# Side-chain changes in a minibinder against ribosomal silencing factor RsfS

The surface covered on the bacterial ribosomal silencing factor RsfS is a largely hydrophobic face of β-strands, bordered by loops and an aromatic stretch of helix. A 77-residue minibinder lies across it. All structures and effects described here come from computational prediction, and real binding may differ.

Target sequence: MREQAIDTQEQARLAFEACIDKKGQDIRLLGVGDLTIVAEYFVICTALSPQQARGIAEAVRHTLKEKCGRLPLAIEGGDSGWWVLVDYGDFICHIFLEEARQYYAIEQTWADARELAKFDARLLRKAE

Starting binder: MKRMIFRGKTAYVRSENPDREDILRNMPIGFLAYLLIEAGRDEMTFRDKDGDEWLMRVEPDDDPDIRHVTLRLLERN

Structure prediction before any mutation:
């Protein structure tokens, strides 16, 4: 029996949506595979507290397990909640407190990345 | 000391500050180490949640798939 594979980009999009569902801020889905061998996609999200950062990471983990049968290779930084990283190998979800996101500025490192999706609830309300 | 596997490489990571092994759980050390190794650099600095500055240093092993990573506290905030 051939196992059905869910496309990597679709899996990253599910992680992106999990961040939205948990009220993550300034959420981006980036295609980085032509810039680095580290991963094909990054999901980047801001959390307002360490507790929310851990909650978002758990929501990502739950969603990928439930919908894709995938478990992460590693979850890092969870004890502090300052920068939590959920590593699936072919994509990585980064959940930052705002000061960590600004300090590490990983989006500047991959500034040429293609933005596949962006969510900011404040922009949606104001665009009306 | 922590054994980390990232992209088929093994890194043995330790803190040179025995009272600060918490850094291994508080930061994405595996990701940072991988970035350093990919860049082909021997060392970098990074800042933790408390503003403390750390030196990450990578040393080779006889096995090309293994690296030794040390973390040393440079400056307390």

Each round makes changes to the template, the best design up to that point, and is compared with it. Changes always refer to the binder and are carried forward only where stated.

## Round 1: P28G+D48R

P28G+D48R is strongly disfavored by the calculation. Binder P28, in the loop before helix 2, rests against target E76, W83 and L85, while binder D48 in strand 3 only grazes target W82. The variant cannot be placed reliably. Glycine removes a rigid, nonpolar ring and may loosen the loop, though the charge reversal at 48 could also matter.

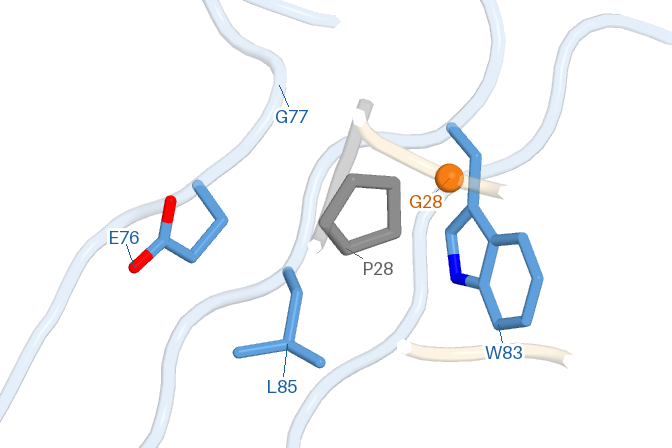
Binder change P28G near target E76, G77, W83 and L85, with the old side chain gray, the new one orange and target residues blue. Dashes in these pictures mark polar contacts in a single prediction; the text goes by what most predictions agree on, which may be fewer bonds.

## Round 2: F31Q+E38H

F31Q+E38H is predicted to bind far more weakly. Both positions lie in helix 2, where binder F31 nestles among target V38, F42, W83, L85, I92 and H94, and binder E38 touches target I37. No dependable binding mode remains. Polar glutamine is probably a poor substitute in that mostly hydrophobic pocket.

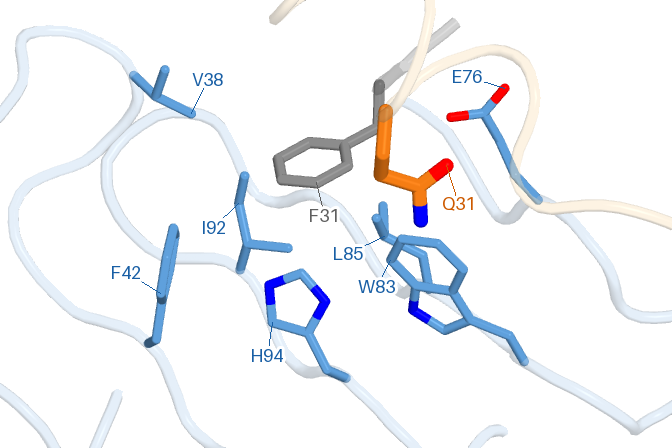
F31Q, with the variant laid onto the earlier design's pose, among target V38, F42, E76, W83, L85, I92 and H94.

## Round 3: F46K+R47P

F46K+R47P, in strand 3, is expected to hurt greatly. The new lysine meets target Y104, and the proline keeps the contact with target Y103 and the backbone hydrogen bond to Y104. Elsewhere contacts shift, with binder M27 losing target W82 and binder F31 losing target F42. Proline may distort the strand, or lysine may disrupt the binder's own packing.

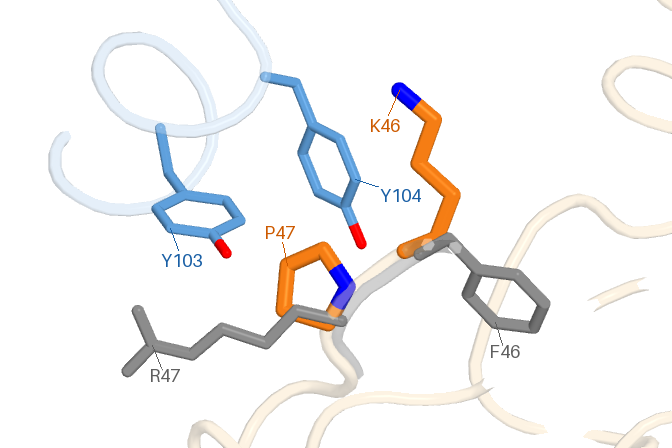
R47P and F46K beside target Y103 and Y104.

## Round 4: I29H+L32F

The calculation heavily disfavors I29H+L32F. In the template's helix 2, the backbone of I29 hydrogen-bonds to target E76 and L32 leans on target W83. The variant's placement is too uncertain to assign contacts. Two new rings may crowd this end of the helix.

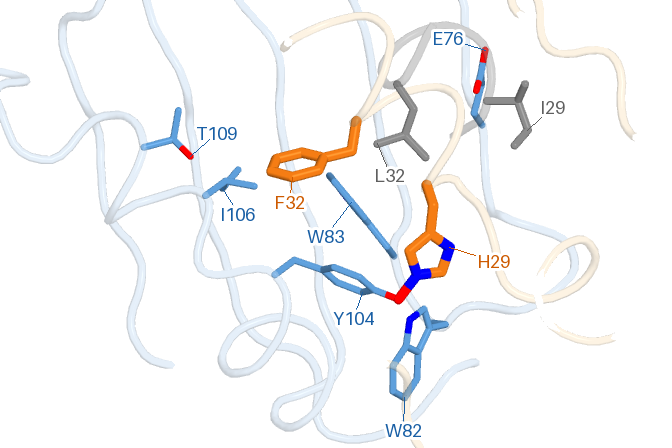
L32F and I29H with target E76, W82, W83, Y104, I106 and T109.

## Round 5: K49P+I66V

K49P+I66V is predicted to bind more tightly and becomes the template. Proline in the loop at binder position 49 touches target S80 and W82, as lysine did. Position 66, in strand 5, has no persistent target contact with either residue. Proline may stiffen the loop while presenting a nonpolar ring to the tryptophan, but its contribution is not isolated.

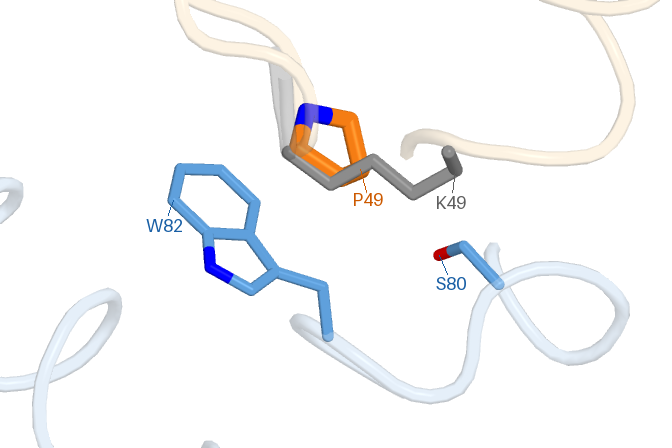
K49P next to target S80 and W82.

## Round 6: R7Q+I23V

R7Q+I23V is expected to hurt. Binder R7 reaches from a loop to form a salt bridge with target D87 and hydrogen bonds with the backbone of target V38 and G89. Shorter, neutral glutamine gives these up and touches target I37 instead. Position 23 in helix 1 makes no lasting target contact, so the lost polar network is a plausible cause.

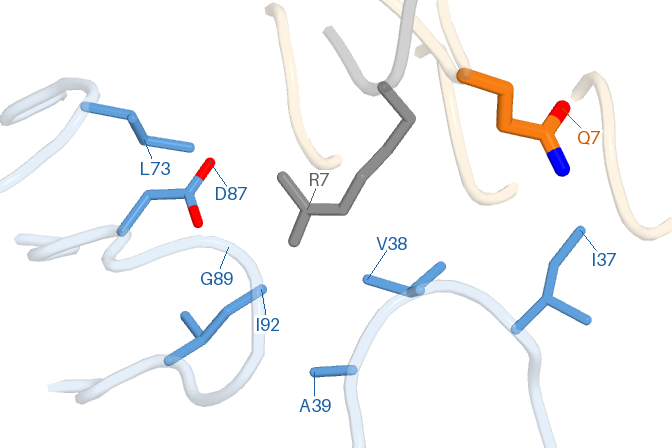
R7Q with target I37, V38, A39, L73, D87, G89 and I92.

## Round 7: G30H+F31N

G30H+F31N is predicted to diminish binding sharply. Binder G30 and F31 both hydrogen-bond to target E76 through their backbones, and the variant yields no trustworthy complex. Asparagine is probably too small and polar for the pocket that F31 fills, while histidine adds bulk close to the target.

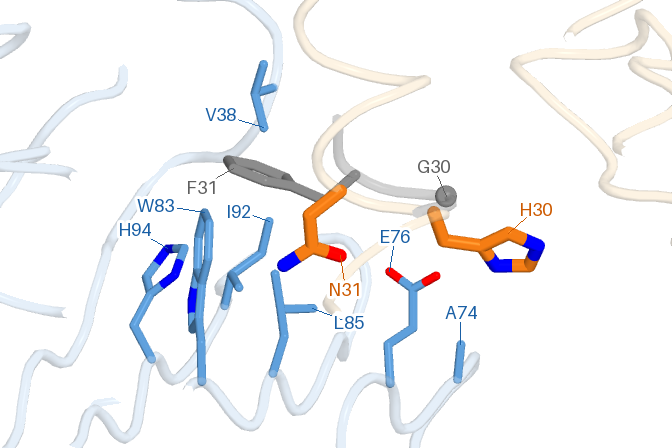
F31N and G30H, with the variant laid onto the earlier design's pose, near target V38, A74, E76, W83, L85, I92 and H94.

## Round 8: M27Y+D48M

M27Y+D48M is expected to hurt substantially. Tyrosine in the binder loop retains methionine's contacts with target W82, W83 and Y104, and the new M48 touches W82 more fully. However, binder R25 loses its salt bridge with target D79, and binder R47 its backbone bond to target Y104. The larger side chains may nudge their neighbors out of place.

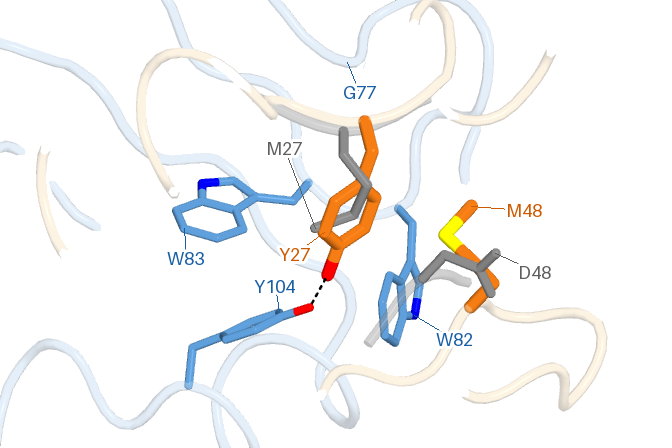
M27Y and D48M with target G77, W82, W83 and Y104.

## Round 9: R7S+P49S

R7S+P49S leaves predicted binding about the same, and the template stays. Binder S7 loses the arginine's polar network and only brushes target I37, while binder S49 keeps target W82 but not S80. New contacts, including a salt bridge from binder K2 to target E76, may compensate. The R7 network thus appears replaceable in some settings.

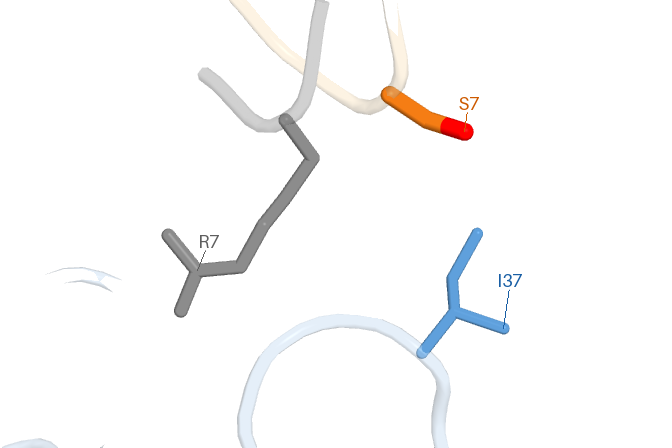
R7S near target I37, with the old binder laid onto the new pose.

## Round 10: R7T+R25K

R7T+R25K is disfavored by the calculation. Binder T7 makes only a glancing contact with target I37. In helix 1, binder K25 keeps the backbone hydrogen bond to target D79 but not the salt bridge. Losing the ion pairs with target D87 and D79 may contribute, and a backbone bond gained between binder I29 and target E76 does not make up the difference.

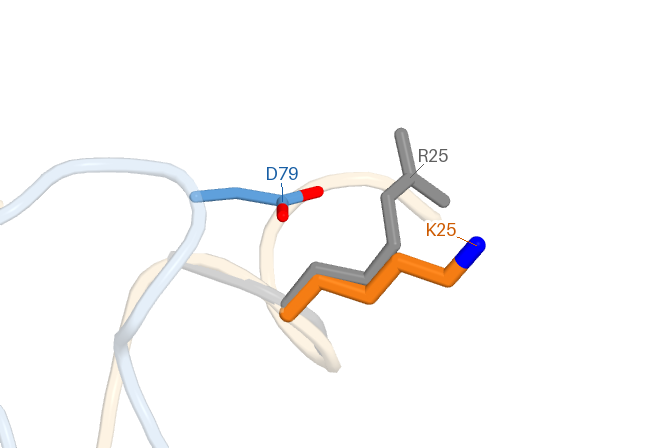
R25K beside target D79.

## Round 11: A11L+R25D

A11L+R25D is predicted to boost binding and becomes the template. Binder D25 keeps the backbone bond to target D79 but replaces the salt bridge with an apposition of like charges, and binder I29 gains a backbone bond to target E76. These contacts do not readily explain the gain. L11, in strand 2, has no stable target contact and might improve the binder's own packing.

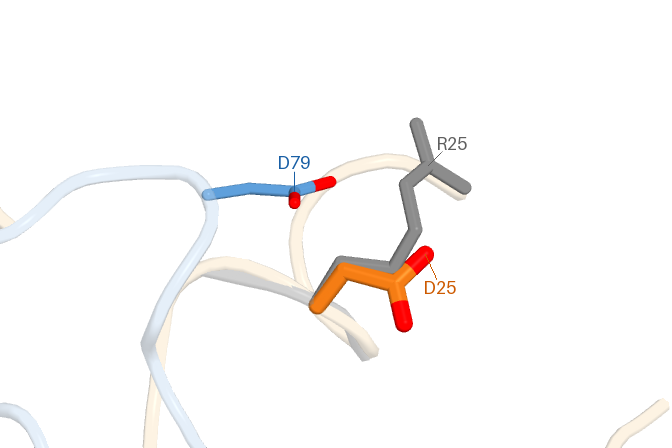
R25D beside target D79.

## Round 12: M4S+F31V

Much weaker binding is predicted for M4S+F31V. Of the pocket residues, binder V31 reaches only target L85, and its backbone bond to target E76 is gone. Binder M27 also loses target W83, and S4 in strand 1 gives up a marginal contact with target E76. Valine is hydrophobic but apparently too small to fill the site.

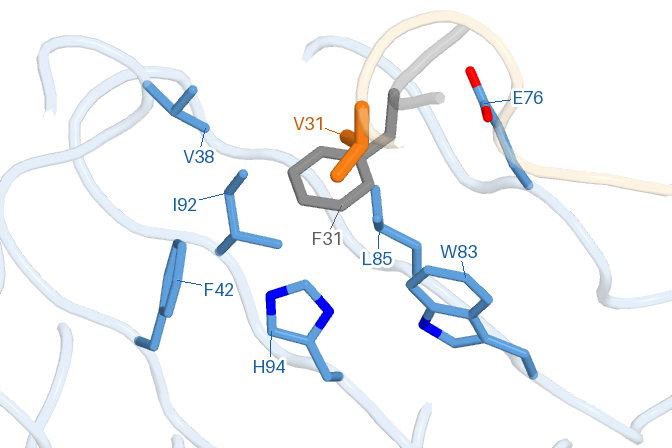
F31V among target V38, F42, E76, W83, L85, I92 and H94.

## Round 13: F6Y+G30K

The calculation disfavors F6Y+G30K. In strand 1, binder Y6 trades contact with target V38 for A74 and D87, hydrogen-bonding to the latter. Binder K30 keeps its backbone bond to target E76 and now also lies against that residue. The added contacts do not account for the decline, though the tight approach to E76 may suit glycine better.

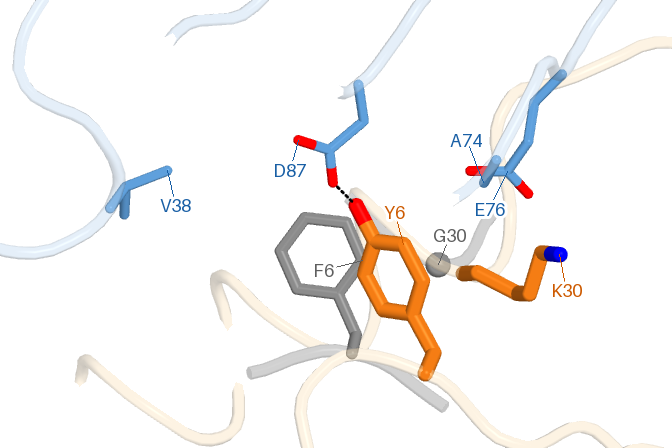
F6Y and G30K with target V38, A74, E76 and D87.

## Round 14: D25R+N26G

D25R+N26G is expected to hurt severely. The restored arginine hardly reaches target D79, and the backbone bond there disappears. Binder G26 keeps its backbone bond to target S80 but no longer rests against it, and binder M27 loses target W83 and Y104. Because earlier templates accommodate R25, glycine loosening the end of helix 1 is the likelier explanation.

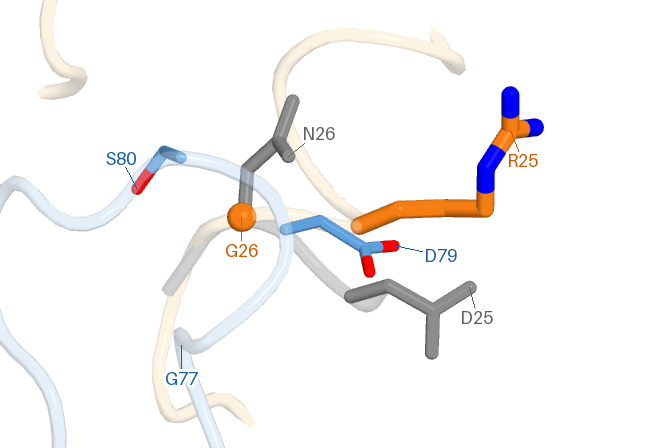
N26G and D25R near target G77, D79 and S80.

## Round 15: N26Y+R47I

N26Y+R47I makes little difference to predicted binding and is not kept. Binder Y26 preserves the interactions with target S80 and adds contact with D79. Binder I47 still touches target Y103 and holds the backbone bond to Y104. Both positions hydrogen-bond through the main chain, which may explain their tolerance of these side chains.

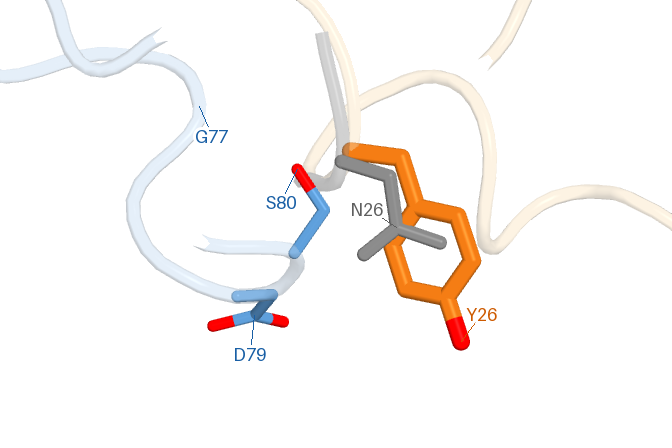
N26Y near target G77, D79 and S80.

## Round 16: Y34W+P49M

Y34W+P49M is predicted to diminish binding. In helix 2, binder W34 adds target I37 to the existing contact with V38, while binder M49 still meets target S80 and W82. Lost contacts offer no explanation here. Extra bulk at either position may fit less comfortably.

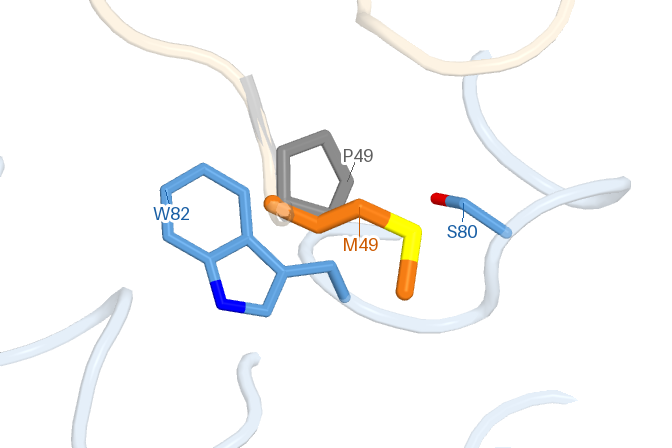
P49M next to target S80 and W82.

## Round 17: R7M+L32I

R7M+L32I is strongly disfavored by the calculation. Binder M7 touches target V38 but cannot reproduce arginine's salt bridge or hydrogen bonds, and binder E38 loses target I37. Binder I32 still meets target W83. The decline exceeds those seen with other R7 replacements, so β-branched isoleucine may also sit poorly in helix 2.

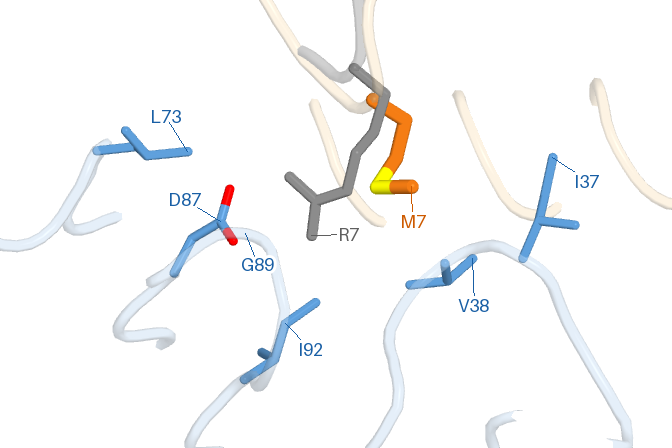
R7M with target I37, V38, L73, D87, G89 and I92.

## Round 18: F31W+R47L

F31W+R47L is predicted to bind more weakly. Binder W31 reaches the same pocket residues as phenylalanine, and binder L47 preserves the interactions with target Y103 and Y104. The unchanged contacts leave the cause open. Since the round with isoleucine at 47 is neutral, an oversized ring at 31 is a reasonable suspect.

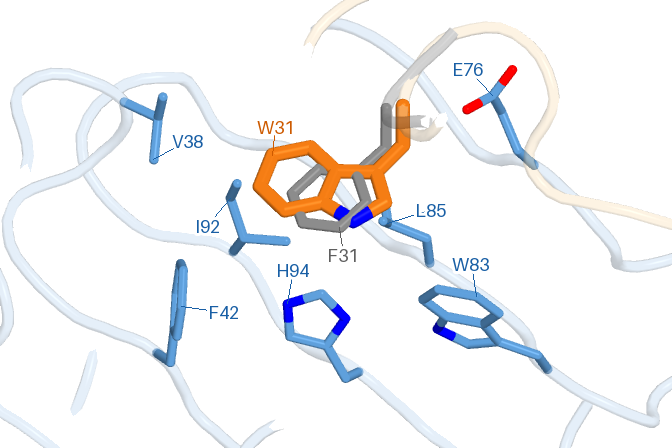
F31W among target V38, F42, E76, W83, L85, I92 and H94.

## Round 19: F46D+D48Y

F46D+D48Y is expected to hurt greatly. Binder D46 still touches target Y104, and binder Y48 gains fuller contact with target W82 while binder M27 loses it. The tyrosine may displace M27, and a charge in place of F46 may unsettle strand 3.

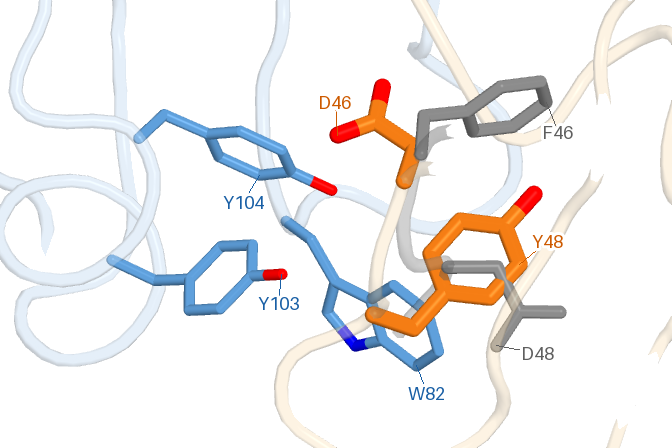
D48Y and F46D with target W82, Y103 and Y104.

## The final design

The best design is the template from round 11, carrying A11L+R25D+K49P+I66V. It is predicted to bind far more tightly than the starting binder, and its interface is modelled with confidence.

Final binder: MKRMIFRGKTLYVRSENPDREDILDNMPIGFLAYLLIEAGRDEMTFRDPDGDEWLMRVEPDDDPDVRHVTLRLLERN

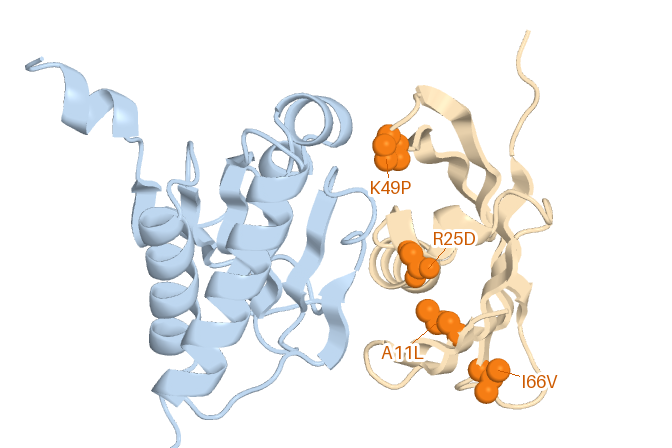
The whole final complex, with the target pale blue, the binder pale orange and side chains that differ from the start as orange spheres.

## What the predictions favor against RsfS

Because all changes come in pairs, preferences at single positions are inferences. The clearest is for phenylalanine at binder position 31, filling the pocket of target V38, F42, W83, L85, I92 and H94. Variants with smaller or polar residues there fare far worse, and the one with tryptophan loses less ground.

Around this anchor, the predictions favor nonpolar M27, P28 and L32 on the binder against target W83, and glycine at 30, where the backbone at the start of helix 2 hydrogen-bonds to target E76. Binder R7 is generally worth keeping for target D87 and the nearby backbone, although one serine variant manages without it.

Toward the edges, binder positions 25, 26 and 47 make backbone bonds to target D79, S80 and Y104 and accept more varied side chains. A salt bridge to D79 is not required. Proline at 49 suits the surface by target S80 and W82.

The calculations argue against glycine at binder 26 or 28, proline at 47, a charge at 46 and bulky replacements for D48. Added contacts alone are a poor guide, since several variants gain them and are still predicted to bind more weakly.